Interviewer: The target is an ATPase dynein-related AAA domain-containing protein from Bacillota, possibly a single domain of it: MIIQRIVETVRDGQKSAERLVLLVGRPGSGKSKMLRELSTIRGWQYVNCRTFLTEELLEMVPKVRAQEASGIINKALEALKAEVIVLDDMQVLFAPVLQVDPLQLLKQLGRKFTIVAAWPGAFDGTNLSMAATGQPEPKVYDAKGLTIIQIE

The starting design is a 94-residue minibinder: SKEELKKEAKKTKEEAKKKVKEAADEDNPKEKKLMDYALSTFDIMYGIFVEFLGMGSGEPDEEEVDKELLEIFKRETKKFLNEVLEELKELKAQ

The predicted pose of the binder on its target:
Amino acid sequence: MIIQRIVETVRDGQKSAERLVLLVGRPGSGKSKMLRELSTIRGWQYVNCRTFLTEELLEMVPKVRAQEASGIINKALEALKAEVIVLDDMQVLFAPVLQVDPLQLLKQLGRKFTIVAAWPGAFDGTNLSMAATGQPEPKVYDAKGLTIIQIE
Amino acid sequence: SKEELKKEAKKTKEEAKKKVKEAADEDNPKEKKLMDYALSTFDIMYGIFVEFLGMGSGEPDEEEVDKELLEIFKRETKKFLNEVLEELKELKAQ
């Protein structure tokens, strides 16, 4: 049922200018397992952001610094040639070394690609939030206009 | 454990730095410049690895992902090391 809702949401949004679907739920094993199931669909490519960014950034460090992270990510995702990109382990986008706003980056990528991504933090019905490592306060984002599917 | 993976990555970094130091002629300004750049780059690559290693999801597959991060770090460190050593070799031939 939830898998079918996600697939229908992606399909129904194919003509939208921003094709970003965020899956929200409690921390645990449920989101990653669901993303792997979605990735069995033809053209749906699983991407773990921790390994993906480690590889892409370390390859480029001799030539490009962290401030170019959005361009590196864009080119690497384009090279996948996937119909839908399924992102997991997105908490690394919050790493200070990348110097990006993770939600703005995802929205920009969603203008070019079709993305299903597991949000690493919480959603209260109005705002997305993410606890930042080494920070006392979570980052809070207005979820207005975003396509969100609540898993639990 | 993450501690063990960090220790192995640090060893990999230090071995790469040692190889560059052994290969570069510090009295040659061009070779010294390349060496300093390479040593700094190894430290930056290690810093990114350590930061991302510490940002685990808490999912059951975290340990497998952590091990994959280490393998990526080793591979990219060796790749860059080889490029630096080849560039030093070309400088010596001039």
């Amino acid at each position: 049922m939830i898998i079918q809702r996600i697939v229908e949401t992606v399909r129904d949004g194919q003509k939208s200018a921003e094709r970003l679907v965020l899956l929200v739920g409690r921390p645990g094993s449920g989101k990653s397992k669901m993303l792997r199931e979605l990735s069995t669909i033809r053209g749906w490519q699983y991407v773990n952001c921790r390994t993906f960014l480690t590889e892409e950034l370390l390859e480029m460090v001799p030539k490009v610094r962290a401030q170019e992270a959005s361009g590196i990510i864009n080119k690497a995702l384009e090279a996948l040639k996937a119909e839908v990109i399924v992102l997991d382990d997105m908490q690394v986008l919050f790493a200070p070394v990348l110097q990006v706003d993770p939600l703005q980056l995802l929205k920009q990528l969603g203008r070019k690609f079709t993305i299903v991504a597991a949000w690493p933090g919480a959603f209260d019905g109005t705002n997305l939030s993410m606890a930042a490592t080494g920070q006392p306060e979570p980052k809070v984002y207005d979820a207005k206009g975003l396509t969100i599917i609540q898993i639990e | 454990s993450k501690e063990e993976l960090k220790k192995e990555a640090k060893k990999t970094k230090e071995e790469a730095k040692k190889k560059v130091k052994e290969a570069a002629d510090e009295d040659n300004p061009k070779e010294k410049k390349l060496m300093d750049y390479a040593l700094s780059t190894f430290d930056i690559m290690y810093g990114i690895f350590v930061e991302f290693l510490g940002m685990g999801s808490g999912e059951p597959d975290e340990e497998e992902v952590d091990k994959e991060l280490l393998e990526i770090f080793k591979r990219e460190t060796k790749k860059f090391l080889n490029e630096v050593l080849e560039e030093l070799k070309e400088l010596k031939a001039q």

Where do they meet?

Designer: Every structure and binding effect here is computed rather than measured. The binder's second and third helices cover target residues R50 to P62, where nonpolar L58, V61 and P62 lie beside acidic E55 and E59. Binder F52 nestles among target L53, T54, L57, V92 and A95, while the loop between those helices reaches target Q91 and R36.

Interviewer: What happens with K2R and E76Q?

Designer: The mutant ranks about level with the start, which remains the incumbent, our best design so far. In the binder's first helix, R2 keeps a positive charge near target R50. In the third, Q76 replaces repulsion from target E55 with a hydrogen bond. That looks useful, but contacts also shift elsewhere, with no net gain.

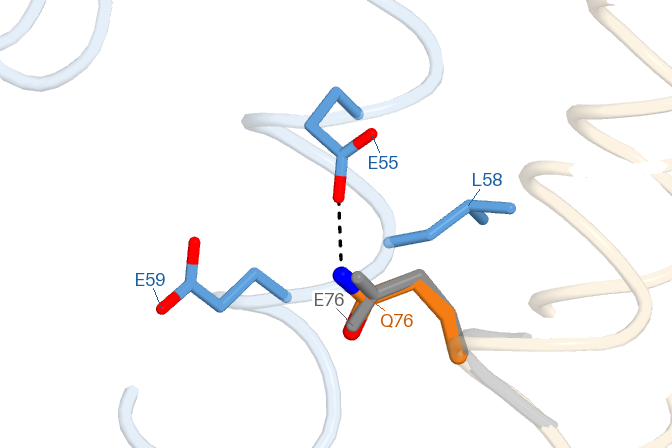
Binder swap E76Q beside target E55, L58 and E59, with the old side chain gray, the new one orange and target residues blue. These views use one predicted model apiece and draw its polar contacts as dashes; the text follows the consensus of the predictions, so the two can differ.

Interviewer: And D66E with F80I?

Designer: Predicted binding is weaker. In the binder's third helix, D66 forms a salt bridge with target R50, and F80 rests on target P62. Neither replacement can be placed reliably. The longer acid or the lost ring could be responsible.

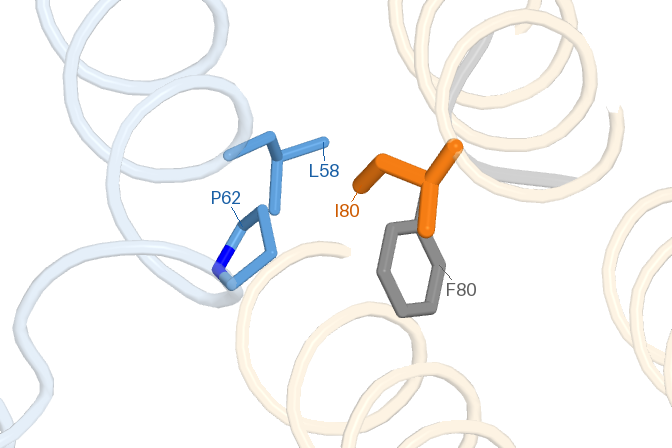
Binder swap F80I with target L58 and P62.

Interviewer: What about F73L and K79L?

Designer: The ranking hardly moves, so the incumbent stays. Binder L73 touches target L58 as the phenylalanine does, while L79 gives up a salt bridge to target E59. The third helix seems to tolerate both together.

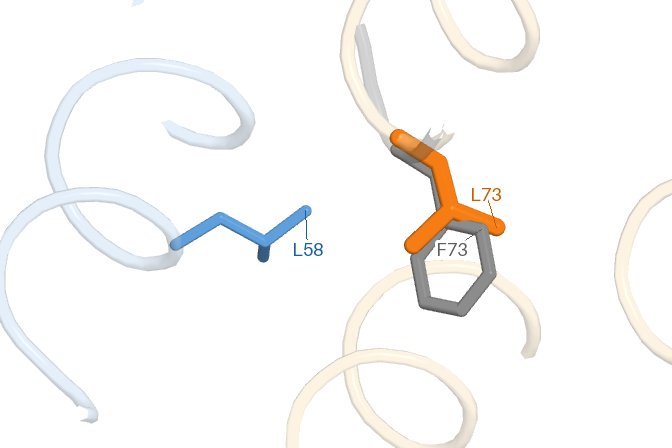
Binder swap F73L beside target L58.

Interviewer: How does M55K fare?

Designer: The calculation disfavors it. Binder M55, in the loop, lies against target Q91, V92 and A95, with a backbone hydrogen bond to Q91. The lysine's position is uncertain, but a charge plausibly suits this largely nonpolar patch poorly.

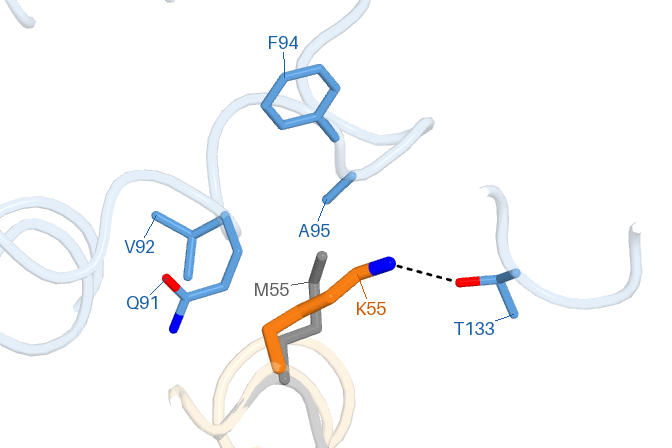
Binder swap M55K with target Q91, V92, F94, A95 and T133.

Interviewer: Suppose I72Y accompanies F80I?

Designer: That mutant ranks lower. Binder I72 fits against target T51, T54 and E55, where tyrosine may be too bulky, though the model settles on no placement for either new residue. F80I again removes the ring from target P62, making it a suspect without isolating it.

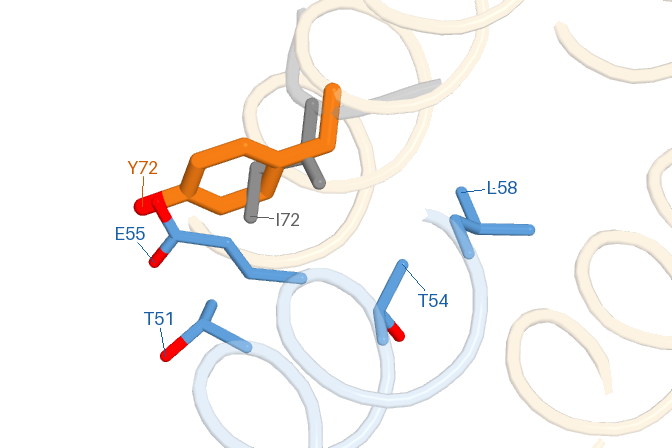
Binder swap I72Y with target T51, T54, E55 and L58.

Interviewer: What do Y37V and M55Q do?

Designer: They weaken predicted binding. Binder Y37, in the second helix, touches target P62 and hydrogen-bonds to its backbone, a bond valine's side chain cannot make. Glutamine, like lysine, makes binder position 55 more polar. Either could hurt, and the new contacts are unresolved.

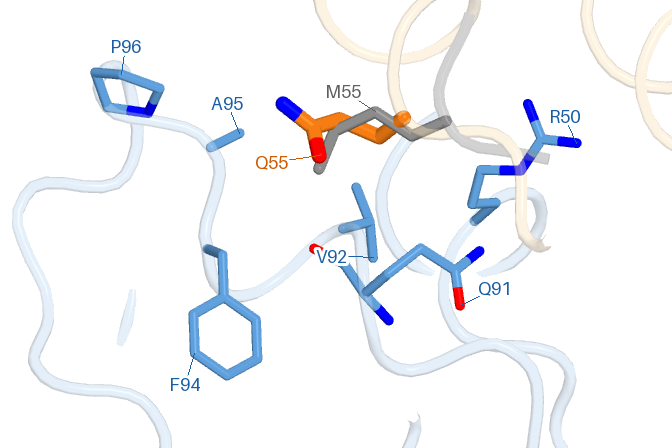
Binder swap M55Q with target R50, Q91, V92, F94, A95 and P96.

Interviewer: And F73L alone?

Designer: It ranks about the same, leaving the starting design in place. Contact with target L58 survives, suggesting that a nonpolar side chain without a ring suffices at binder position 73.

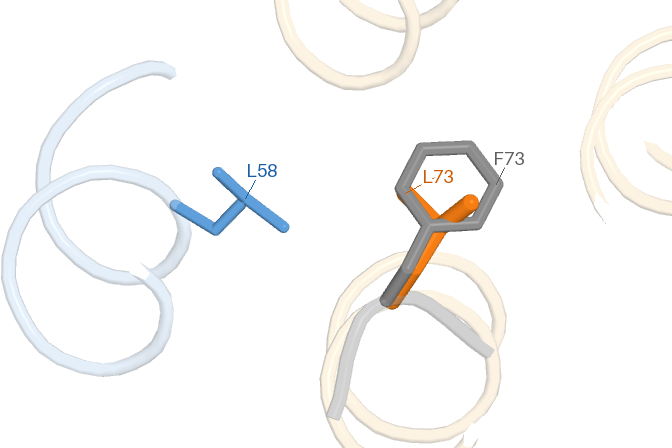
Target L58 and the binder's F73L swap.

Interviewer: What comes of I44K with E76K?

Designer: Predicted binding is stronger, and this mutant becomes the incumbent. Binder E76 sits near the like charge of target E55, whereas K76 forms salt bridges to both E55 and E59 and still touches L58. In the binder's second helix, K44 only grazes target V61, which isoleucine packs against. The charge reversal is the likelier cause, and the earlier tie with Q76 hints that removing repulsion is insufficient, but neither swap is tested alone.

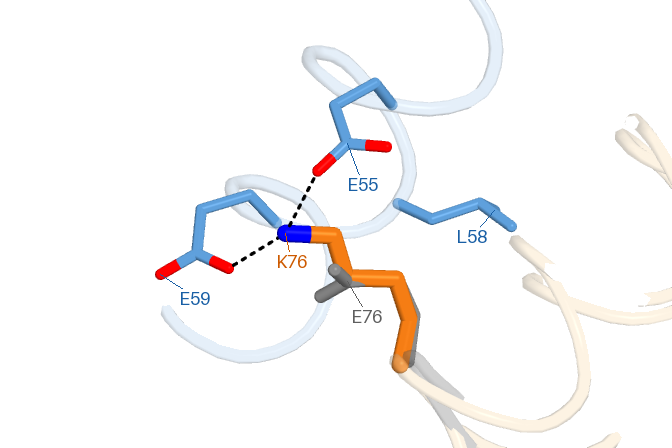
Binder swap E76K with target E55, L58 and E59.

Interviewer: How about L53M and L69W in the binder?

Designer: The mutant ranks far lower. In the incumbent, binder L53 just brushes target R50, while binder L69 sits against target R50, T51 and T54. Neither replacement has a dependable modelled position. Tryptophan may crowd the helices apart, although the methionine could contribute.

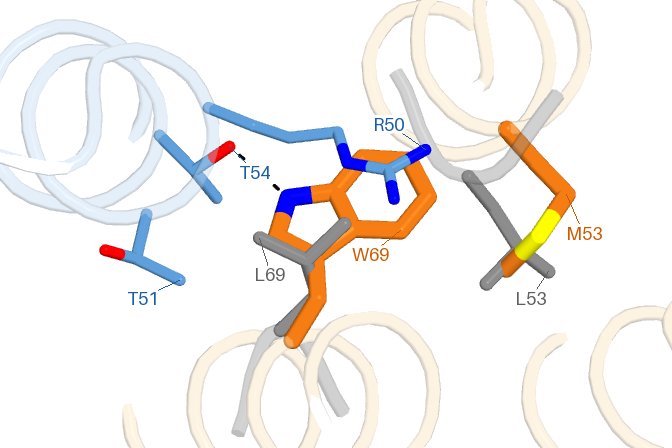
Binder swaps L69W and L53M with target R50, T51 and T54.

Interviewer: What does E68W do?

Designer: Predicted binding is essentially unchanged, and the swap is not kept. Glutamate and tryptophan both touch target T51 from the third helix. The large ring finds no further partner, perhaps because it lies at the interface's edge.

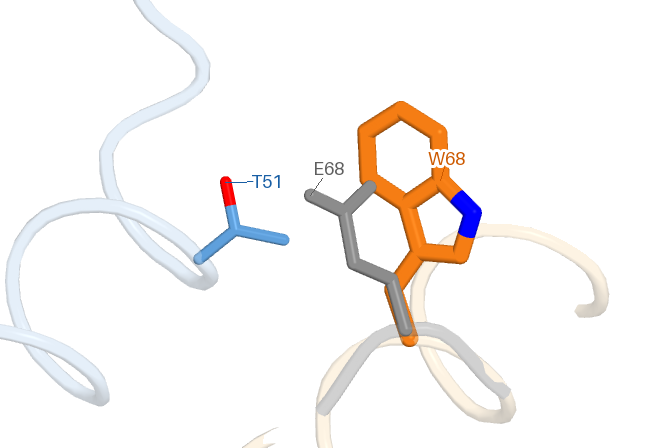
Binder swap E68W beside target T51.

Interviewer: And K79L by itself?

Designer: The calculation has no real preference, so lysine stays. The salt bridge to target E59 disappears, and leucine makes no lasting contact. That bridge appears dispensable, possibly because exposed charge pairs gain little over contact with water.

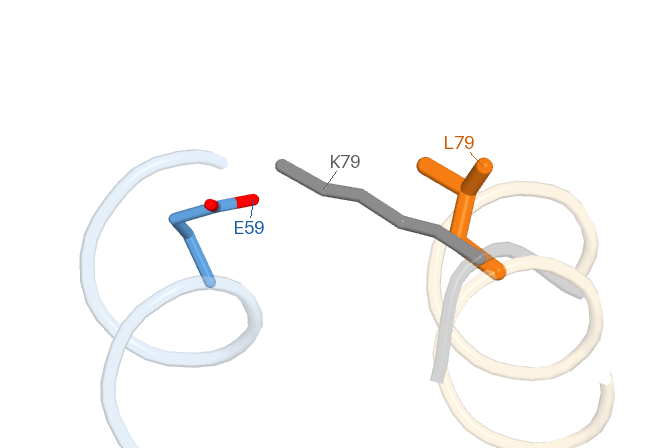
Binder swap K79L beside target E59.

Interviewer: What about G54D with E83A?

Designer: The pair is favored by the calculation, and both carry forward. Binder position 54 ends the second helix and 83 lies in the third. Neither has a consistent target contact before or after, so the contacts don't explain the gain.

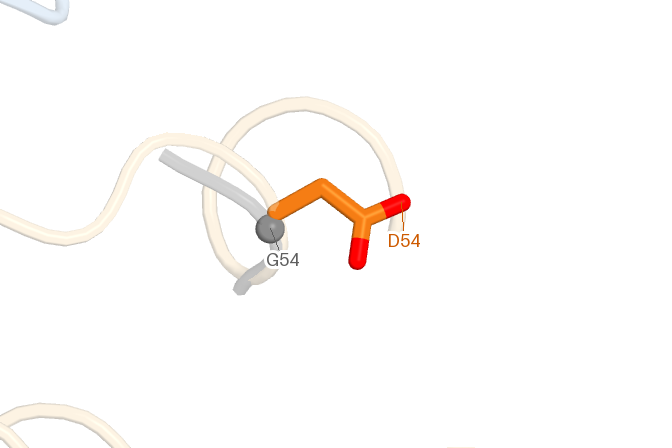
Binder swap G54D, with no target residue close enough to draw.

Interviewer: How does F80Y compare?

Designer: It ranks higher and joins the incumbent. Tyrosine keeps an aromatic ring against target P62, a pairing that generally suits proline and that both lower-ranked F80I mutants lack. The gain belongs to this swap, though no new contact reveals what its hydroxyl adds.

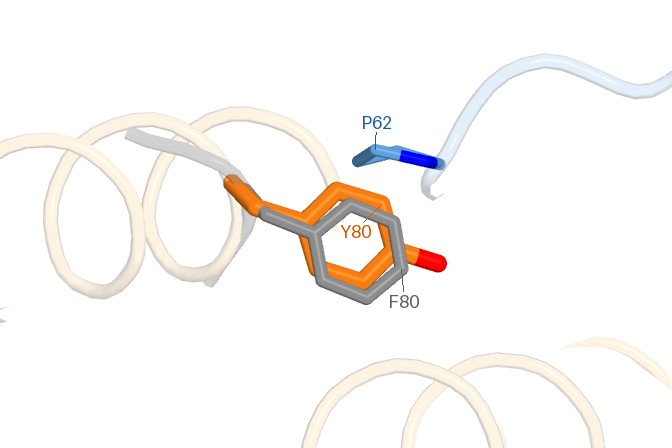
Binder swap F80Y beside target P62.

Interviewer: And T41V with N82D?

Designer: Predicted binding strengthens, making this the incumbent. In the binder's second helix, V41 meets target V61 and P62 just as threonine does. Trading a hydroxyl for a methyl plausibly suits that nonpolar surface. Binder position 82 has no stable target contact with either residue, yet its contribution cannot be excluded.

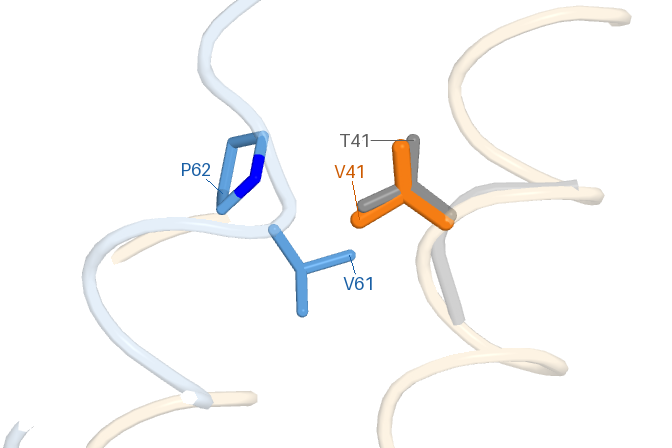
Binder swap T41V with target V61 and P62.

Interviewer: What happens with E51R and L69A?

Designer: This mutant is disfavored by the calculation. Binder E51 leans on target V97, whereas R51 only skims target A95 and P96. Shrinking binder L69 keeps contact with target R50 but loses T51, and binder F52 loses target T54 and V97. The packing seems to loosen, through either swap or both.

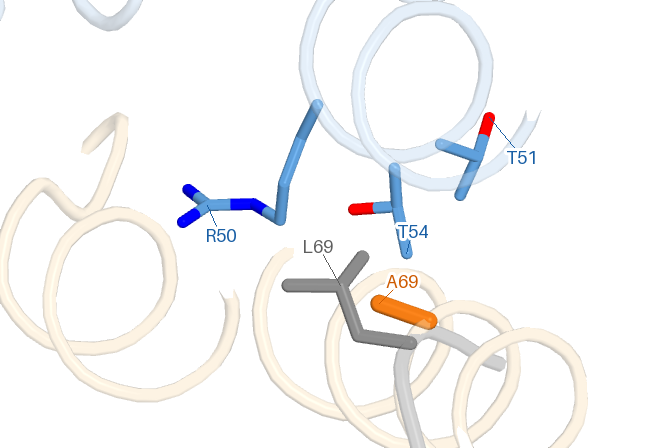
Binder swap L69A with target R50, T51 and T54.

Interviewer: Which design ranks highest overall?

Designer: The one carrying T41V, I44K, G54D, E76K, F80Y, N82D and E83A. It ranks far above the start, and its interface is predicted with confidence: SKEELKKEAKKTKEEAKKKVKEAADEDNPKEKKLMDYALSVFDKMYGIFVEFLDMGSGEPDEEEVDKELLEIFKRKTKKYLDAVLEELKELKAQ

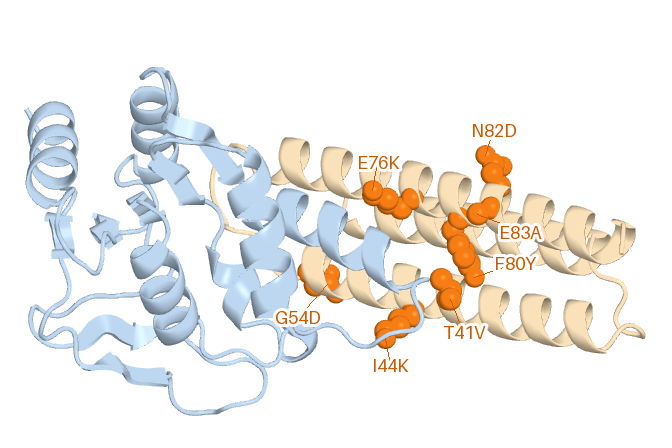
The final complex, with the target pale blue, the binder pale orange and side chains that differ from the start as orange spheres.

Interviewer: So what does this target want from a binder?

Designer: The predictions favor a nonpolar core bordered by complementary charges. Binder F52 and M55 cover the patch around target V92 and A95, while binder M45, I48 and F73 cover target L58, with leucine serving equally at 73. Around target V61 and P62, the favored design has valine at binder position 41, tyrosine at 80 and the hydrogen bond from Y37. Binder R75 and K76 face the target's E55 and E59 acid patch, while binder K79 seems optional. Binder D61 and D66 pair with target R36 and R50. Several of these roles, including that of F52, rest on modelled contacts alone.

The predictions argue against lysine at binder position 55. More tentatively, because those swaps come in pairs, they disfavor glutamine there, losing the rings at 37 or 80, arginine at 51, a longer acid at 66, tyrosine at 72, and anything much larger or smaller than leucine at 69.